# Nanobody edits against an Imm-5-like domain-containing protein

The target was an Imm-5-like domain-containing protein from Mycoplasmatota, possibly a single domain of it. Its site was mostly helical, with charged residues alongside a hydrophobic patch.

Target sequence: MDKLTFLLPEEISLLTKDEVIHRLIRFLSMSPCCLDEGIKDALKILVNYLEENITVFHARKRAFQIHQEAREETDPYKKMIKRACGHIVSTIHVKTHALRAIDYLNKALRLKEGNLHD

Starting nanobody: EVQLVESGGGLVQPGGSLRLSCAASGSISGALSMAWYRQAPGKGRELVAGIVDYSYTNYADSVKGRFTISRDNAKNTLYLQMNSLRPEDTAVYYCAFIFSRRGSDTRKRYWGQGTLVTVSS

Every structure, gain, loss and neutral effect described here was computed rather than measured. Numbering is sequential along each chain.

Initially, the binder's CDR2 covered target I25 and V47 and formed a salt bridge with target R26. CDR1 touched target D18, while CDR3 reached both D18 and the target stretch from Y49 to E52. Each mutant was made from, and compared with, the incumbent, the best design so far.

## Y56I and N58Y

Our model estimated that Y56I with N58Y diminished binding. In CDR2, Y56 had rested against target I25 and V47, and N58 had hydrogen-bonded to target E51. The mutant could not be placed reliably, so losing the ring, the hydrogen bond or both may have mattered.

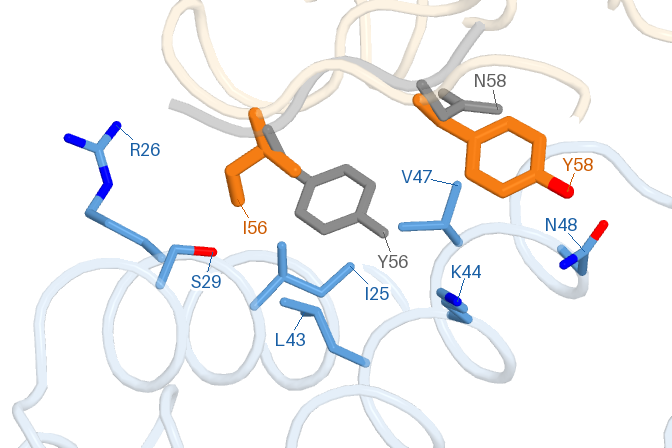
Y56I and N58Y near target I25, S29 and V47, with old side chains gray, new ones orange and target residues blue. Throughout, dashed lines are the polar contacts of just the one model drawn; the text goes by what most predictions agree on, which may be fewer bonds.

## S100L

S100L likely disfavored complex formation. This CDR3 serine had only grazed target T16 and D18. Leucine may have been too bulky or nonpolar for those neighbors, but no dependable structure was available to confirm it.

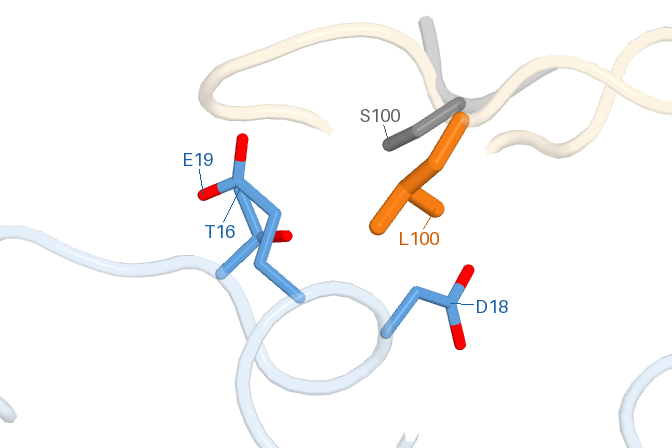
S100L, overlaid on the earlier pose, beside target T16, D18 and E19.

## R102P

Applied to the incumbent, R102P was predicted to disfavor binding. R102 had no lasting target contact and the mutant's placement was uncertain, so contacts did not explain the loss. Proline restricts the backbone and may have distorted CDR3.

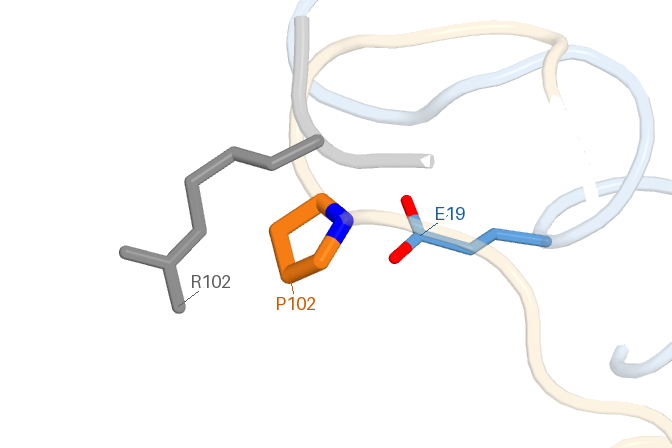
R102P near target E19.

## D105N and R107K

With D105N and R107K in CDR3, the complex was expected to form far more readily. This mutant became the incumbent.

R107 had formed a salt bridge with target D18 and hydrogen bonds to the backbone of target Y49 and L50. K107 still lay against those residues but paired its charge with target E52. N105 lost the aspartate's hydrogen bond to the target K17 backbone. Meanwhile, target H22 gained a hydrogen bond with the binder's L32 backbone and lost contact with binder D53. Lysine may have allowed better seating, or removing an acid near target D18 may have helped; this mutant alone could not separate the two.

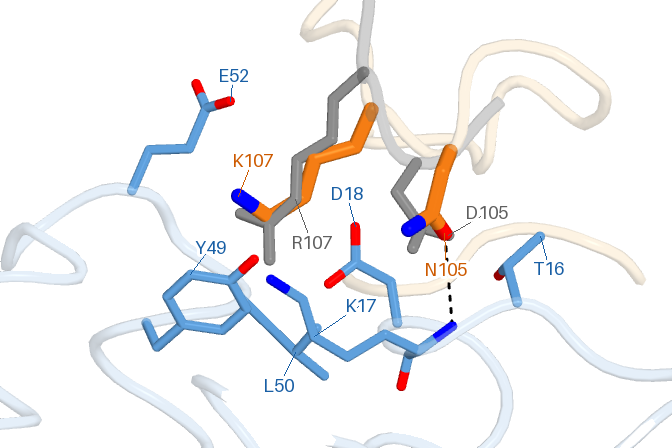
R107K and D105N with target K17, D18, Y49, L50 and E52.

## S33R

Our model estimated that S33R boosted binding, and the edit joined D105N and R107K in the incumbent. In CDR1, serine had scarcely reached target L50 and E51. Arginine lay against target V47 and formed a salt bridge with E51, suggesting that its long chain and charged tip suited an acid beside a hydrophobic patch.

Neighboring contacts shifted too. Binder framework residue Y37 gained a hydrogen bond to target E51, while binder N58 and I98 lost their hold on it. Binder S55 and Y56 picked up target M30 and S29, respectively, and binder V52 left target V47.

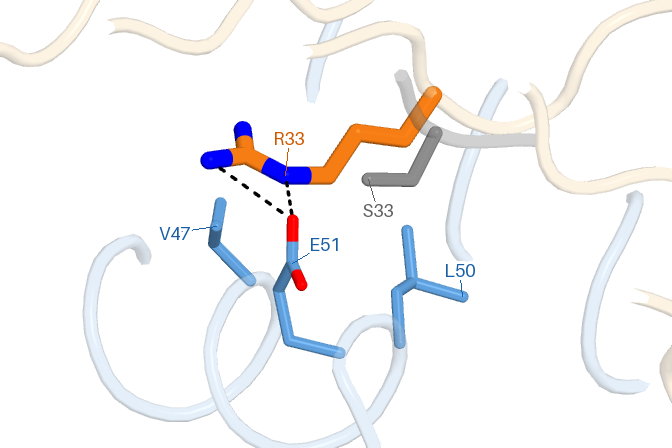
S33R beside target V47, L50 and E51.

## Y56T and I98Q

Y56T with I98Q likely disfavored complex formation strongly. Y56 had spanned target I25, S29, L43 and V47, whereas I98 in CDR3 only brushed target L50 and E51. No trustworthy pose emerged. Threonine probably could not cover the same surface as tyrosine, although I98Q may have contributed.

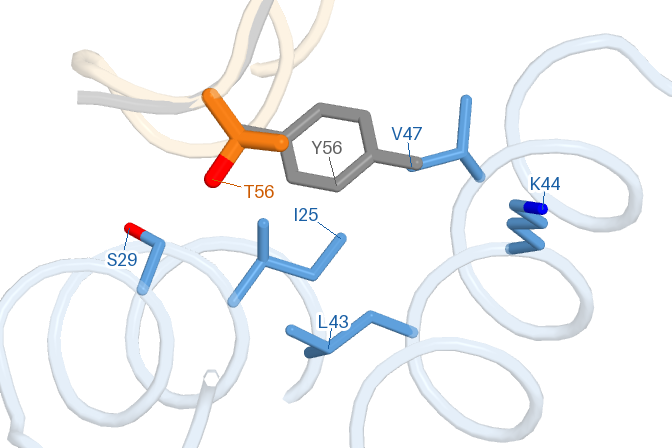
Y56T, overlaid on the earlier pose, against target I25, S29, L43 and V47.

## A31F and R109I

Applied to the incumbent, A31F with R109I was predicted to disfavor binding sharply. A31 in CDR1 had lightly touched target H22, while R109 in CDR3 held target E51 through a salt bridge and a hydrogen bond to its backbone. Isoleucine's side chain can make neither, and phenylalanine may have crowded the interface. The mutant's arrangement remained unresolved.

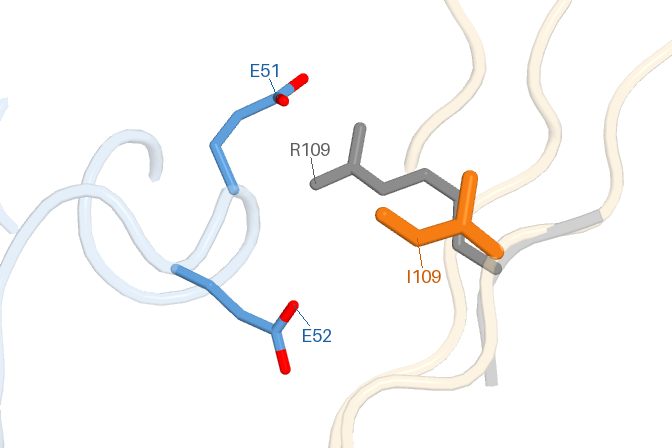
R109I, overlaid on the earlier pose, near target E51 and E52.

## D53R and S55H

With D53R and S55H, the complex was expected to form far less readily. In CDR2, D53 had paired with target R26, and S55 had hydrogen-bonded to target S29 while touching M30. The mutant had no reliable pose. Putting arginine opposite arginine plausibly caused repulsion, and histidine may have been too large for the serine's place.

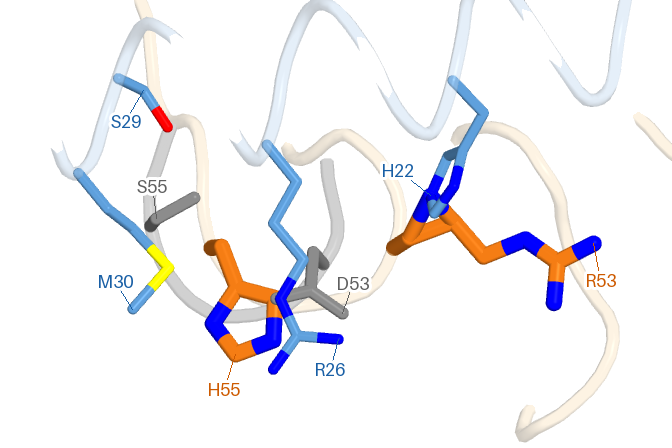
D53R and S55H with target H22, R26, S29 and M30.

## A35H

Our model estimated that A35H greatly diminished binding. A35, at the end of CDR1, had made only marginal contact with target E51, and the mutant could not be positioned with confidence. A larger side chain may have disturbed the nanobody's own packing or the residues gathered around that glutamate.

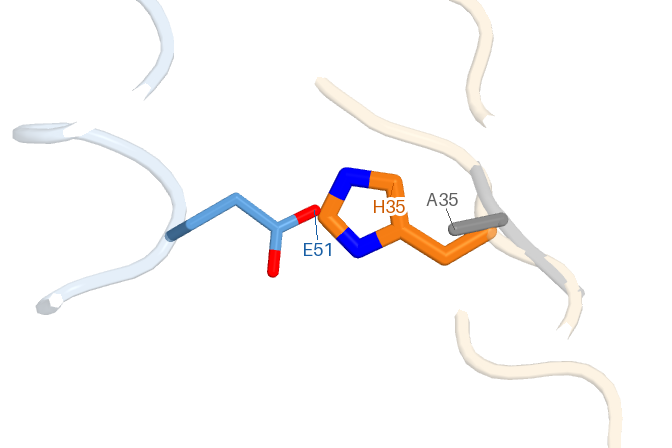
A35H, overlaid on the earlier pose, near target E51.

## L32V

L32V likely disfavored complex formation by a wide margin. In CDR1, leucine had nestled against target D18, E19 and H22, with its backbone hydrogen-bonded to H22. Valine lost that bond and the D18 contact, and binder R33 slipped off target V47. New contacts from binder D53, K107 and R109 did not compensate. The shorter, beta-branched side chain probably seated the loop less well.

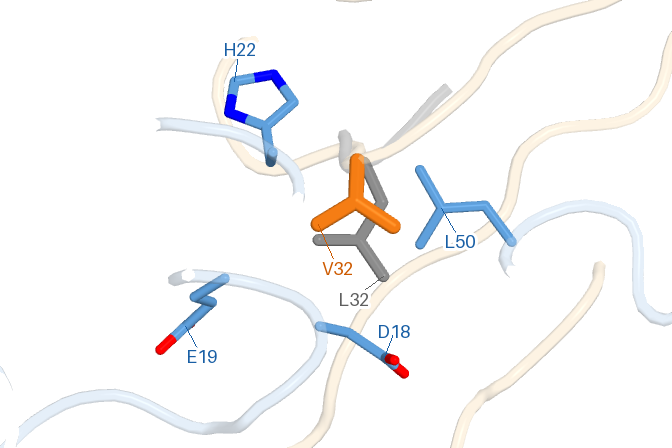
L32V among target D18, E19, H22 and L50.

## S104T and N105D

Applied to the incumbent, S104T with N105D was predicted to be roughly binding-neutral, and neither edit was kept. Binder position 104 made no steady contact either way. D105 regained its hydrogen bond to the target K17 backbone but sat near the like charge of target D18, effects that may have cancelled. This tolerated reversal suggested that R107K had supplied most of the earlier paired gain.

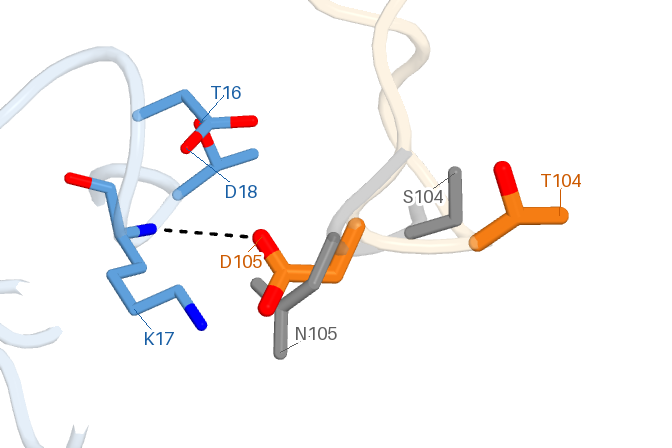
N105D and S104T with target T16, K17 and D18.

## S55P and S100V

After S55P and S100V, the complex was expected to form much less readily. In the incumbent, S55 hydrogen-bonded to target S29 and touched M30, while S100 by now hydrogen-bonded to target T16 and touched E19. Both edits removed a hydroxyl, a plausible cost, but without a credible pose or separate mutants their shares remained unknown.

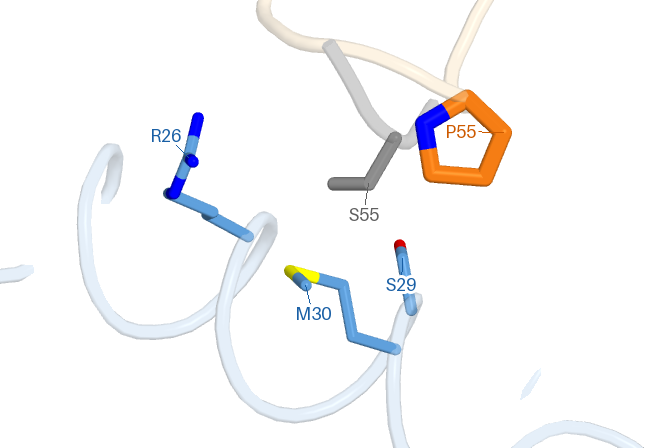
S55P beside target R26, S29 and M30.

## A35Y

Our model estimated that A35Y severely diminished binding. Alanine had just reached target E51, and the tyrosine mutant gave no convincing arrangement. Together with A35H, this suggested that the position lacked room for a ring, even one capable of hydrogen bonding.

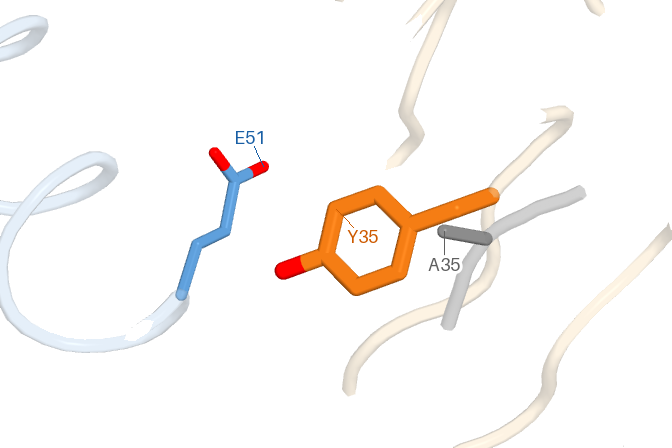
A35Y near target E51.

## L32I and N105R

L32I with N105R likely disfavored complex formation. Isoleucine still touched target H22 but lost the backbone hydrogen bond and the contacts with target D18 and E19. N105 had skimmed target T16, K17 and D18; R105 instead approached the like charge of target K95. Binder R102 gained contact with target T16 and E19, but binder R33 left target V47. The resemblance to L32V pointed to beta-branching, though repulsion may also have counted.

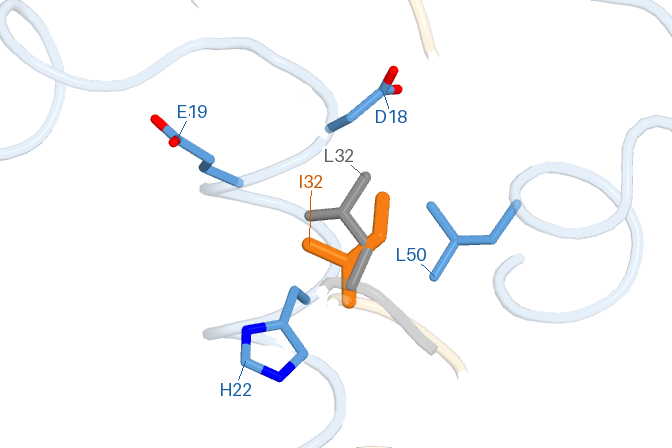
L32I among target D18, E19, H22 and L50.

## R33L and R101K

Applied to the incumbent, R33L with R101K was predicted to disfavor binding heavily. L33 touched target E51 but lost the salt bridge and the contact with target V47. Binder Y37 also lost its bond to E51, and binder R109 moved its salt bridge to target E52. New hydrogen bonds from binder N58 and K107 did not offset this. Since position 101 in CDR3 had no steady contact before or after, R33L seemed the likelier cause.

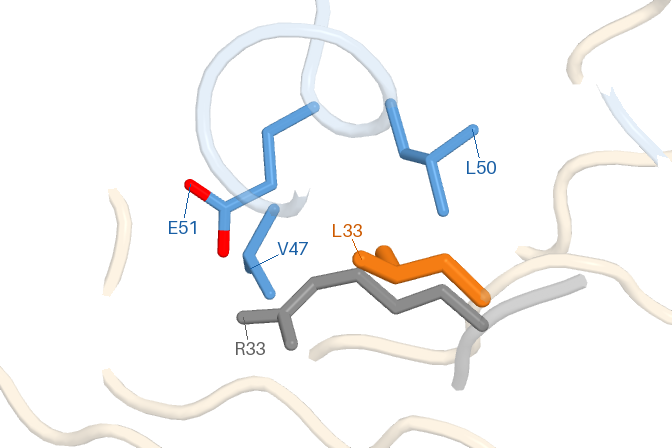
R33L beside target V47, L50 and E51.

## S104T

With S104T alone, the complex was expected to form about as readily, and the incumbent stayed. Neither residue engaged the target consistently, although binder R102 gained contact with target T16. This part of CDR3 apparently accommodated the extra methyl group.

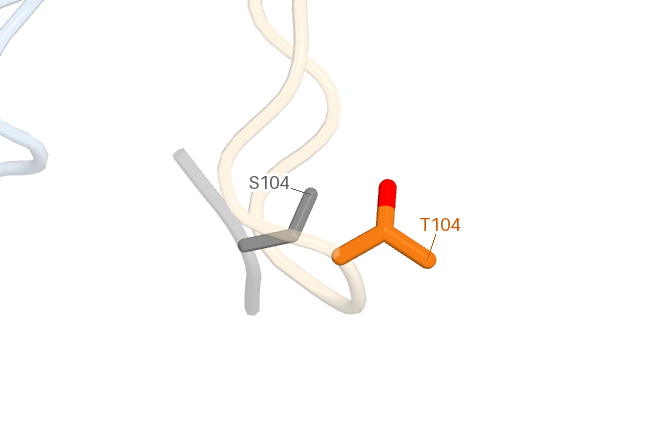
S104T, with no target residue close enough to draw.

## K107N

Our model estimated that K107N greatly diminished binding. In the incumbent, K107 lay against target D18, L50 and E52, with its salt bridge now directed to D18. Asparagine touched and hydrogen-bonded to D18 alone. The position probably needed both length and positive charge to span these acidic parts of the site.

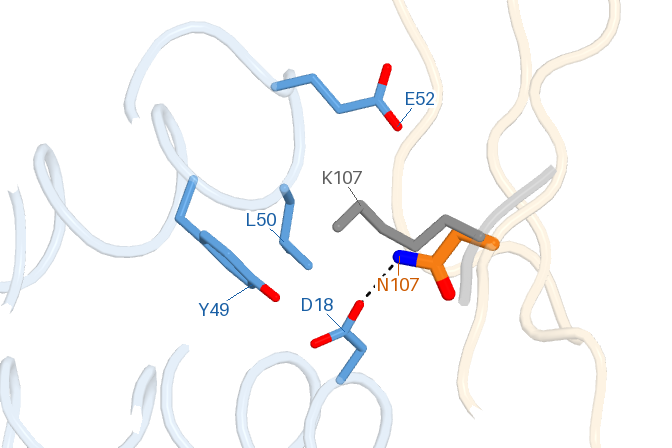
K107N with target D18, Y49, L50 and E52.

## L32I and S55K

L32I with S55K likely disfavored complex formation strongly. The edits altered the leucine fitted against target D18, E19 and H22 and the serine bonded to target S29. No secure pose was found. Isoleucine may again have fitted poorly, while lysine added bulk and positive charge near target R26.

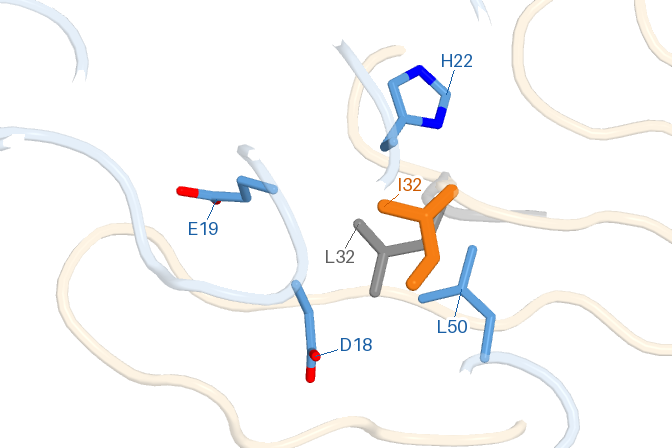
L32I, overlaid on the earlier pose, near target D18, E19 and H22.

## The design with S33R, D105N and R107K

The best design carried S33R, D105N and R107K. It was predicted to bind far better than the start, with a confidently modelled interface.

Final sequence: EVQLVESGGGLVQPGGSLRLSCAASGSISGALRMAWYRQAPGKGRELVAGIVDYSYTNYADSVKGRFTISRDNAKNTLYLQMNSLRPEDTAVYYCAFIFSRRGSNTKKRYWGQGTLVTVSS

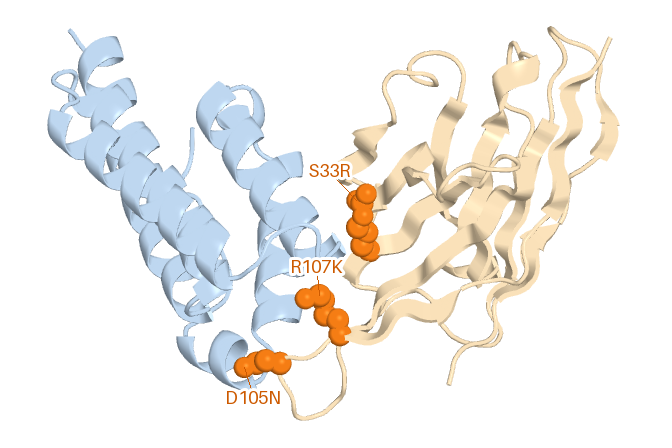
The whole final complex, with the target pale blue, the binder pale orange and side chains changed from the start as orange spheres.

## What this target wants from a binder

The predictions favored long, positive side chains facing the target's acids. Binder R33 and R109, supported by Y37, converged on target E51. Binder K107 spanned target D18, L50 and E52, faring far better than asparagine and probably better than arginine.

They also favored leucine at binder position 32 against target H22. Paired edits suggested keeping an aromatic residue at 56 over the hydrophobic patch, an acid at 53 opposite target R26, and serine at 55. Position 100 appeared to suit a small polar side chain as well.

The changes to avoid, by these estimates, were beta-branching at 32, rings at 35, hydrophobic residues at 100, proline at 102 and loss of the positive charges facing the acids. Serine or threonine at 104 and asparagine or aspartate at 105 made little predicted difference.